# A two-helix minibinder against a Micrococcales glyoxalase-family protein

A tryptophan on a loop marks this site, beside strands rich in aromatic residues and methionines. The target is a glyoxalase/fosfomycin resistance/dioxygenase domain-containing protein from Micrococcales, and the binder has 65 residues. Every structure and every shift in binding described here is computed, with no measurement to confirm it.

Target sequence: MGFKVAPYISFRDNAAAALEFYQSVLGGSLNIMKMGDMPHPGLAEEDHAKVMHGQLDLESGFVLMASDTPSSMEYDGGQRVTVTLFGDDPDELAGLFEKLAEGGNVVEPYAQAPWGDHFGMLTDRFEVFWMLNASSGQQPAA

Starting binder: SIYTPRERRILRLYMRAILATMGRVVRYAKAGDAAKVARYTIQLEWLEERQQEAIDAVEERHRRQ

The predicted pose of the binder on its target:
């Protein structure tokens, strides 16, 4: 098995508190970047302290990711989780994408993208969000 | 609202991908890795364009109804 699975959990505005709590229970290394760290047009003042991307790397090698939701975007707490698959074998992930997409909806067709990775997004037949990313074997490690 | 619940979920998925990519760009900028900044800026711009195309498609469908 040449890929990892990680949850990406969405919050309205309390992802930092959640990630700190998860770290207190599970341990690991926590990295949080705020939306104000990358200023862009239209970012509301209330969003600057929100989590753009937070990542908890567990000592076991498992990863938890989270973000808050900008005030410009509707938040629906009924679909907080996106399951992320990431690996280095694009053909393996292509097969998984095809199977996961059966009975669901392709949001981004899985294909090689302009930055070199293979990338795709879907909602499965149970309305669960998935993102698949296969890194090129010729690229430096992230 | 002109968006169905399903359309709103699609737009949220793009936003999640955009936010994750923004975090990656910031991380590599702080690390001084210009090549990775450029790489993931391409991803960021691509995702923003794809999200806008999804928005435009919804608006076009609504106009035809």
């Amino acid at each position: 098995m040449g890929f990892k699975v990680a949850p990406y959990i969405s919050f309205r505005d309390n992802a930092a508190a959640a990630l700190e709590f998860y770290q207190s229970v599970l341990g690991g290394s926590l990295n949080i970047m705020k939306m104000g760290d990358m200023p862009h047009p239209g970012l509301a003042e209330e969003d600057h302290a929100k989590v753009m991307h937070g990542q908890l790397d567990l000592e076991s090698g498992f990863v938890l990711m989270a973000s808050d939701t900008p005030s410009s975007m509707e938040y629906d707490g009924g679909q907080r989780v996106t399951v992320t698959l990431f690996g280095d074998d694009p053909d393996e992930l292509a097969g998984l994408f095809e199977k996961l997409a059966e009975g669901g909806n392709v949001v981004e067709p899985y294909a090689q993208a302009p930055w070199g990775d293979h990338f795709g997004m879907l909602t499965d037949r149970f309305e669960v969000f998935w993102m698949l990313n296969a890194s090129s074997g010729q690229q430096p490690a992230a | 609202s002109i968006y169905t619940p399903r359309e709103r979920r699609i737009l949220r998925l793009y936003m999640r991908a955009i936010l994750a990519t923004m975090g990656r760009v910031v991380r590599y900028a702080k690390a001084g890795d210009a090549a990775k900044v450029a790489r993931y800026t391409i991803q960021l711009e691509w995702l923003e364009e794809r999200q806008q195309e999804a928005i435009d498609a919804v608006e076009e469908r609504h106009r035809r109804q």

Each mutant is compared with the parent sequence, the best design up to that point. Changed residues are always the binder's, and the residues they touch are the target's.

## R9K + L19N

On helix 1, R9 rests against Q79 and F129 and forms a salt bridge with E127, while L19 touches P70. The pair is predicted to be neutral and is not kept. K9 reproduces arginine's contacts, and N19 lies against M52 instead of P70. Lysine seems an adequate substitute, offering the same charge on a long aliphatic stem.

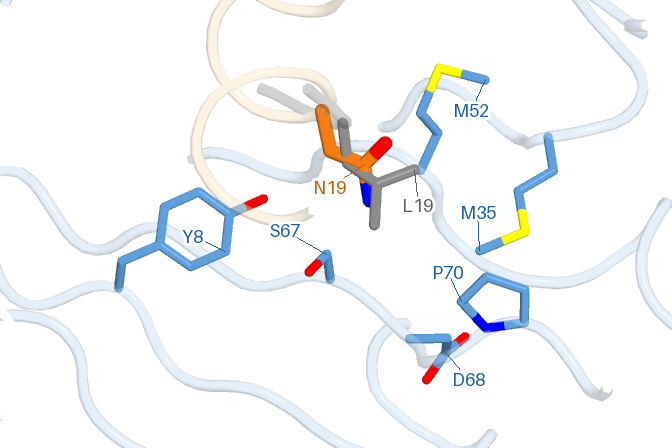
L19N near target M35, M52 and P70, with the old side chain gray, the new one orange and target residues blue. The close-ups each come from a single predicted structure, whose polar contacts are dashed; the text counts only contacts that most of the models share.

## L11Y + I42S

L11 only grazes M73, and I42, on helix 2, sits against the loop residues P114 and W115. Predicted affinity holds level, so the parent stays. Y11 settles onto M73, while S42 has no lasting contact. Either these contacts matter little or the gain offsets the loss.

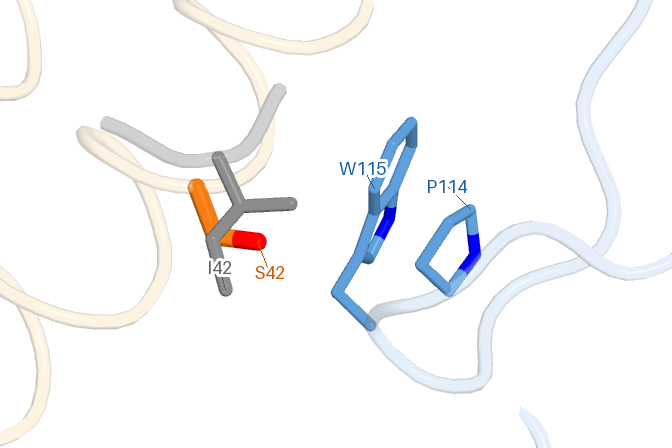
I42S beside target P114 and W115.

## R6T + Q43F

R6 hydrogen-bonds to N105, and Q43 lies against W115. This mutant ranks worse. T6 loses hold of the target, and although F43 touches both W115 and F119, binder I42 slips off P114. Threonine is probably too short to reach N105, but either change could be responsible.

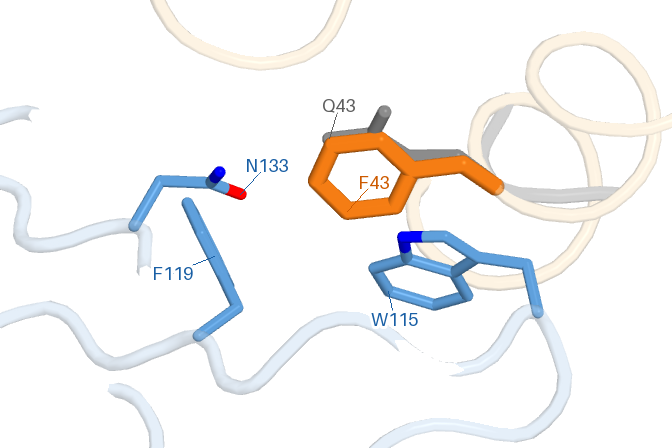
Q43F with target W115, F119 and N133.

## R6K + Q43K

The same residues, R6 at N105 and Q43 at W115, now become lysines. Predicted affinity rises sharply, and this becomes the parent sequence. K6 keeps the hydrogen bond and also lies against N105. K43 stays on W115 and hydrogen-bonds to the backbone of A141. Elsewhere, binder R16 engages target Y8, and binder A20 meets A142.

Lysine plausibly suits position 43 because its stem can cover the indole while its amine reaches the target's C-terminal tail. The gain, however, belongs to the pair.

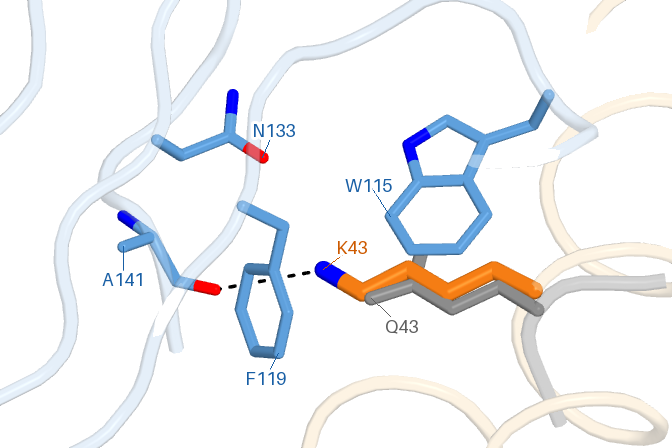
Q43K with target W115, F119 and A141.

## R16E + R50L

R16 touches target Y8, R80 and F129, and hydrogen-bonds to Y8, S10, T82 and the Q79 backbone. R50 forms a salt bridge with E108. The mutant comes out far behind in the prediction. E16 retains only the Y8 contact and the bond to T82, and L50 touches E108 without pairing with its charge. A carboxylate may sit poorly among these partly nonpolar surroundings, and the lost salt bridge may add to the cost.

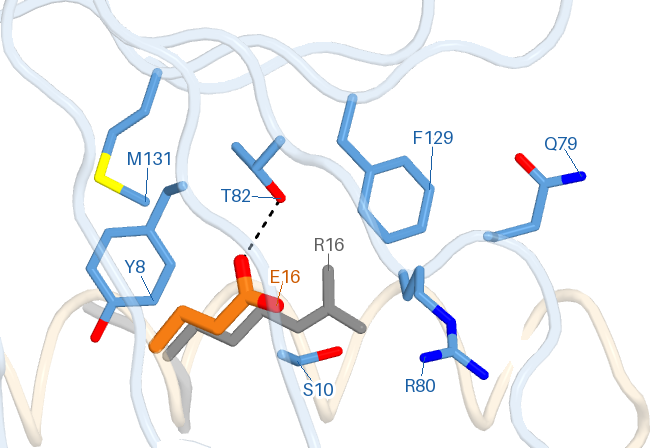
R16E among target Y8, S10, T82 and F129.

## I42D + L47Y

I42 covers P114 and W115, while L47 just brushes F119. The pair is predicted to be strongly deleterious. No reliable bound arrangement emerges, so there are no new contacts to interpret. Since serine was tolerated at 42, the likelier problems are a negative charge beside the nonpolar loop or tyrosine's bulk at 47.

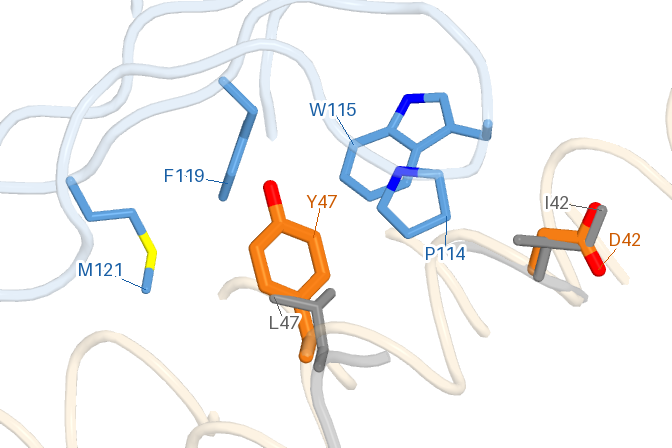
I42D + L47Y laid onto the parent's pose, with target P114, W115 and F119.

## Y14V + M22T

Y14 rests on V107 and M121 and hydrogen-bonds to E108 and the V107 backbone. M22 touches M38 and M52. Predicted affinity falls steeply. V14 scarcely reaches V107 or M121 and cannot form the hydrogen bonds, whereas T22 keeps both methionine partners. That points toward position 14, without isolating it.

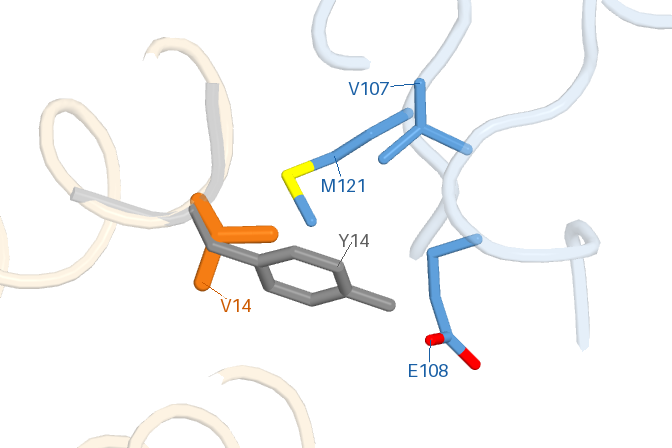
Y14V facing target V107, E108 and M121.

## R9M + L13R

R9 lies along Q79 and F129, and L13 occupies a hydrophobic patch on the strands, formed by V107, M121, F129 and M131. This mutant ranks far worse. M9 retains only F129. R13 touches F129 and hydrogen-bonds to T82 but abandons the rest of the patch. Placing a charge on that greasy surface is the likely penalty.

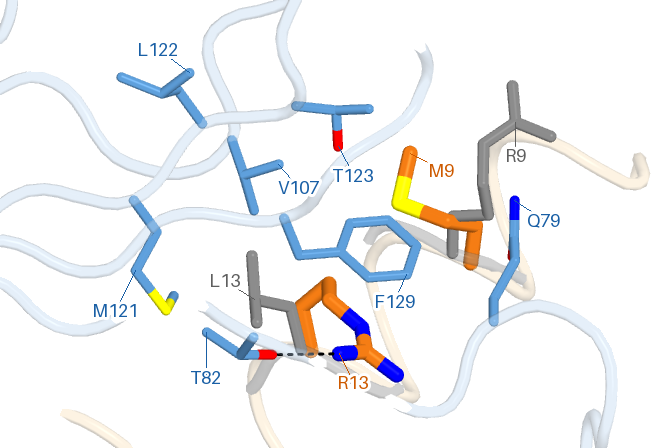
L13R + R9M with target Q79, T82, V107, M121 and F129.

## L13G + K43Y

L13 fills that same patch, while K43 spans W115 and the A141 backbone. The mutant is predicted to bind much more weakly, and its placement on the target is too uncertain to read. Glycine would leave the patch uncovered and loosen helix 1, and tyrosine would remove the amine at 43. Both could contribute.

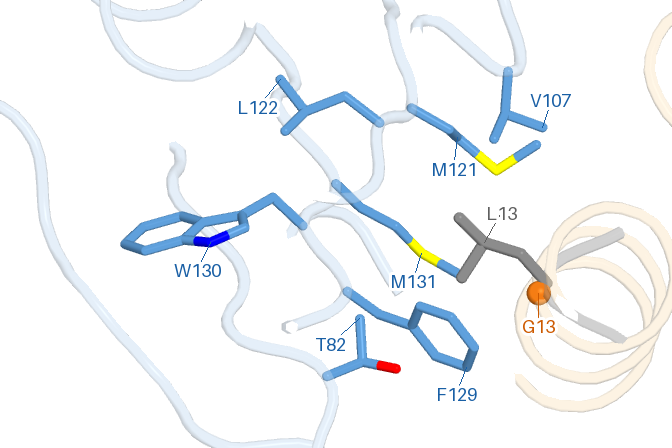
L13G laid onto the parent's pose, with target V107, M121, F129 and M131.

## R39K + R50K

R39 leans on W115, hydrogen-bonds to its backbone and pairs with D117, while R50 pairs with E108. The ranking hardly moves, and the parent is retained. Both lysines preserve the salt bridges, and K39 stays on W115 without the backbone bond, which appears dispensable.

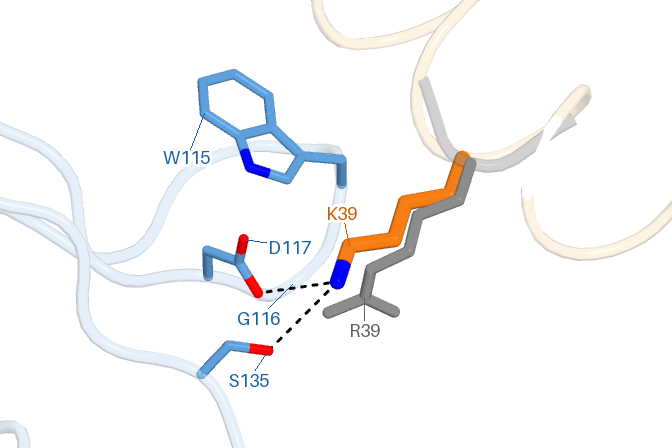
R39K beside target W115 and D117.

## Y14R + W46V

Y14 bridges V107, E108 and M121, and W46 spreads over E108, P114, W115 and F119. The prediction shows no real difference, so neither change is adopted. R14 keeps the contact and backbone bond with V107 and forms a salt bridge with E108, while V46 holds only P114 and W115. Taken with Y14V, this suggests that reach and hydrogen bonding matter more at 14 than a ring. A gain there could also mask a loss at 46.

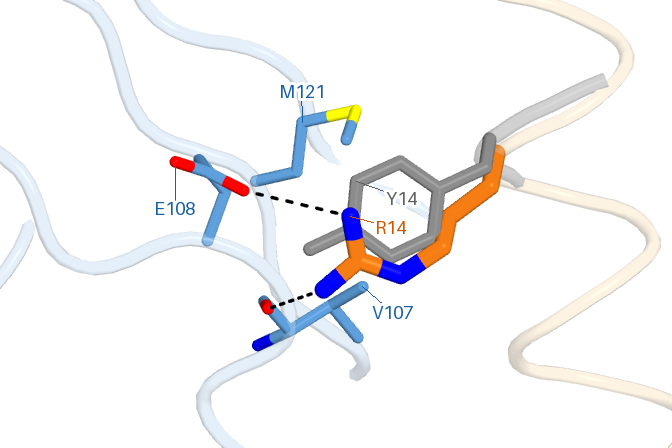
Y14R facing target V107, E108 and M121.

## R9E + Y40P

R9 touches Q79 and F129, whereas Y40 has no stable partner in this parent. Predicted affinity falls. E9 keeps arginine's contacts but brings a negative charge close to E127. P40 makes no lasting contact, and binder K43 loses its bond to A141. Charge repulsion and proline's distortion of helix 2 are both plausible causes.

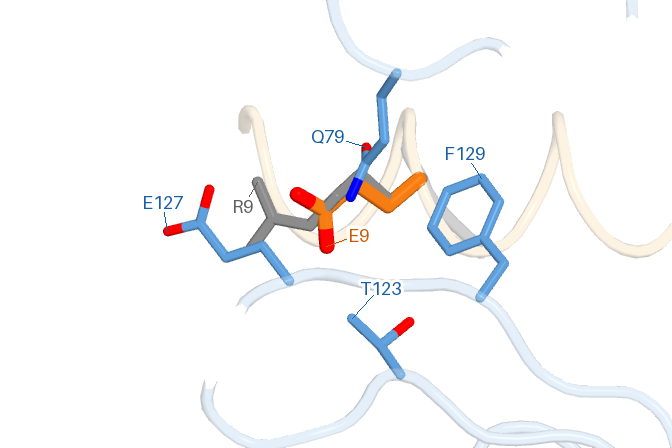
R9E near target Q79, E127 and F129.

## R16W + Y40K

R16 holds its hydrogen-bond network around target Y8, S10, Q79 and T82, and Y40 is largely free of the target. The mutant ranks much worse. W16 lies against S10, R80, T82 and F129 without hydrogen bonds, and K40 finds no partner. Binder Y14 also loses its bond to V107, suggesting that the bulky indole disturbs the seating of helix 1.

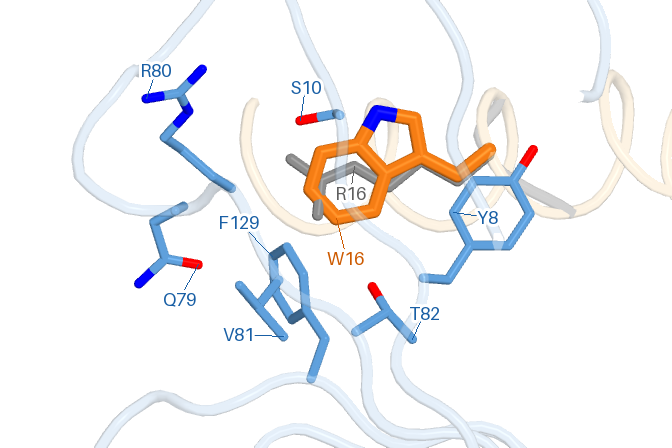
R16W among target S10, R80, T82 and F129.

## R16F + K43E

Here R16, with its polar network, is changed alongside K43, which links W115 to A141. The pair is predicted to be highly deleterious. F16 touches target S10, T82 and F129 but leaves Y8, and E43 keeps only W115. A rigid ring may fit poorly at 16, and a carboxylate cannot replace lysine as a hydrogen-bond donor.

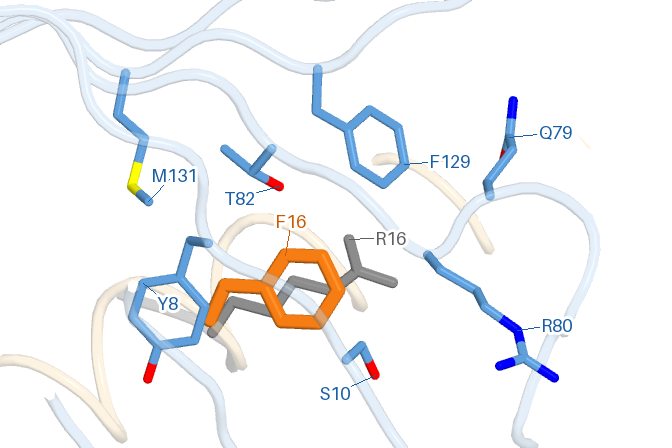
R16F among target Y8, S10, T82 and F129.

## R16Y + K43M

R16 and K43, with the same contacts, now become tyrosine and methionine. In the prediction, this mutant comes out far behind. Y16 touches target Y8, S10 and F129 and hydrogen-bonds to S10. M43 covers W115 and F119 but gives up A141. As with phenylalanine and tryptophan at 16, binder A20 loses A142, hinting that rings here shift the fit.

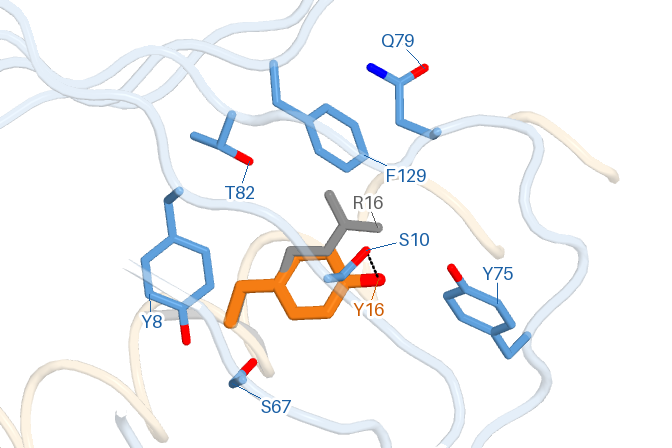
R16Y with target Y8, S10 and F129.

## R8A + R50K

Binder R8 forms a salt bridge with E74, and R50 one with E108. The outcome is predicted to be neutral, and the parent stands. A8 makes no stable contact, while K50 again pairs with E108. The E74 bridge seems to contribute little.

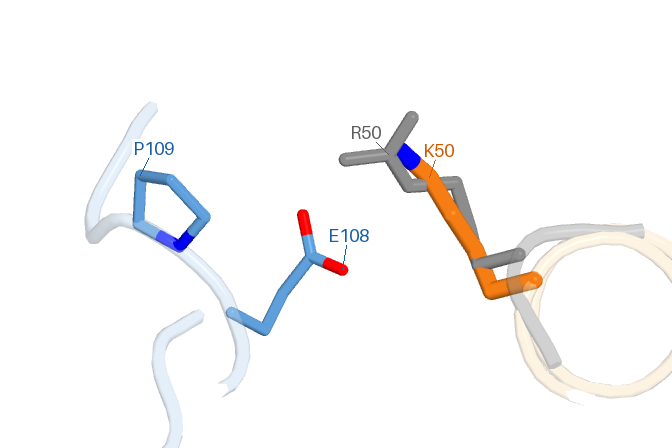
R50K beside target E108 and P109.

## R16I + R39K

R16 bonds to target Y8, S10, Q79 and T82, and R39 engages W115 and D117. The mutant is predicted to bind more tightly and becomes the parent sequence. I16 nestles against Y8, F129 and M131, while K39 keeps W115 and D117. Binder R12 now hydrogen-bonds to target S10 and lies against M73 and Y75.

Isoleucine may fit the nonpolar floor without the charge of glutamate or the bulk of a ring, leaving R12 to take over some polar bonding. R39K was earlier part of a neutral pair, so R16I is the likelier contributor, though it is never tested alone.

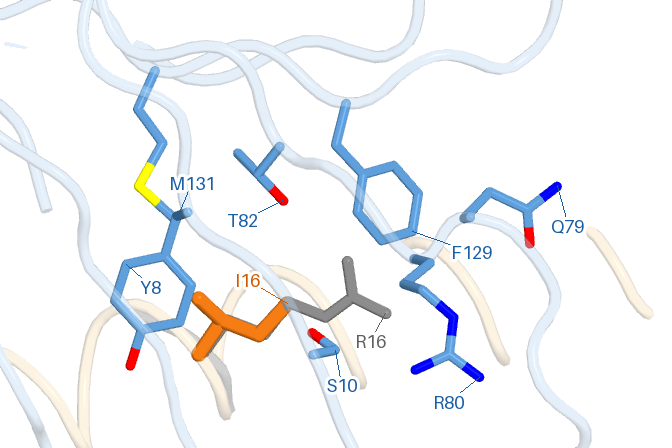
R16I among target Y8, S10, F129 and M131.

## I10K + K43E

Binder I10 rests on V107, and K43 touches W115 and F119 while bonding to the A141 backbone. This mutant ranks worse and is dropped. K10 still touches V107, but E43 retains only W115, and binder Y14 loses its bond to V107. The loss of the amine at 43 and a new charge beside V107 may both count.

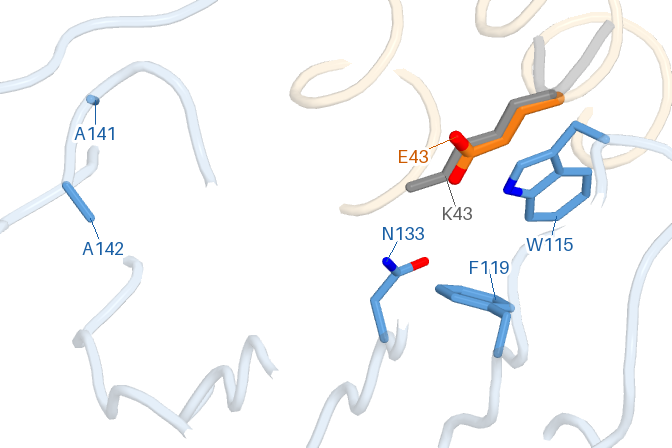
K43E with target W115, F119 and A141.

## The resulting design

The best design overall carries R6K + R16I + R39K + Q43K. It ranks far better than the starting binder, and its interface is predicted with confidence.

Final binder: SIYTPKERRILRLYMIAILATMGRVVRYAKAGDAAKVAKYTIKLEWLEERQQEAIDAVEERHRRQ

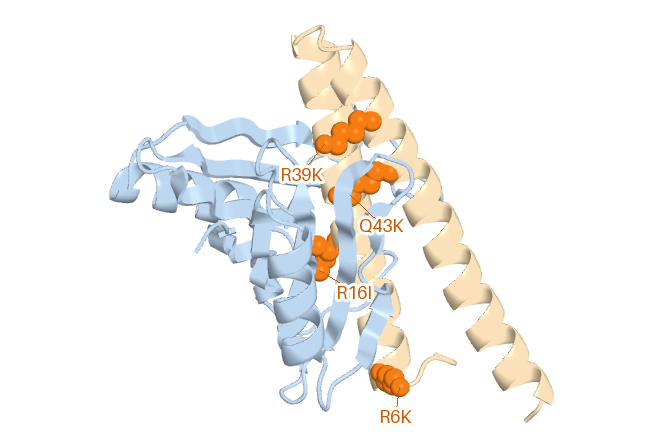
The final complex, with the target pale blue, the binder pale orange and side chains that differ from the start shown as orange spheres.

## What this target wants from a binder

Because all changes come in pairs, preferences at single positions remain inferences. On helix 1, the predictions favor leucine at 13 and isoleucine at 16, together covering target Y8, V107, M121, F129 and M131. They favor a long hydrogen-bond donor at 14, tyrosine or arginine, for V107 and E108. Lysine is preferred at 6, by N105, and either arginine or lysine serves at 9, near E127.

On helix 2, the predictions favor lysine at 43, lying on W115 and reaching the A141 backbone, and positive charges at 39 and 50 for D117 and E108. Smaller residues can be tolerated at 42 and 46, as can alanine at 8.

The changes to avoid are those found in mutants predicted to bind more weakly, chiefly arginine or glycine at 13, valine at 14, aromatic rings at 16, proline at 40, and acidic residues at 9, 16, 42 or 43.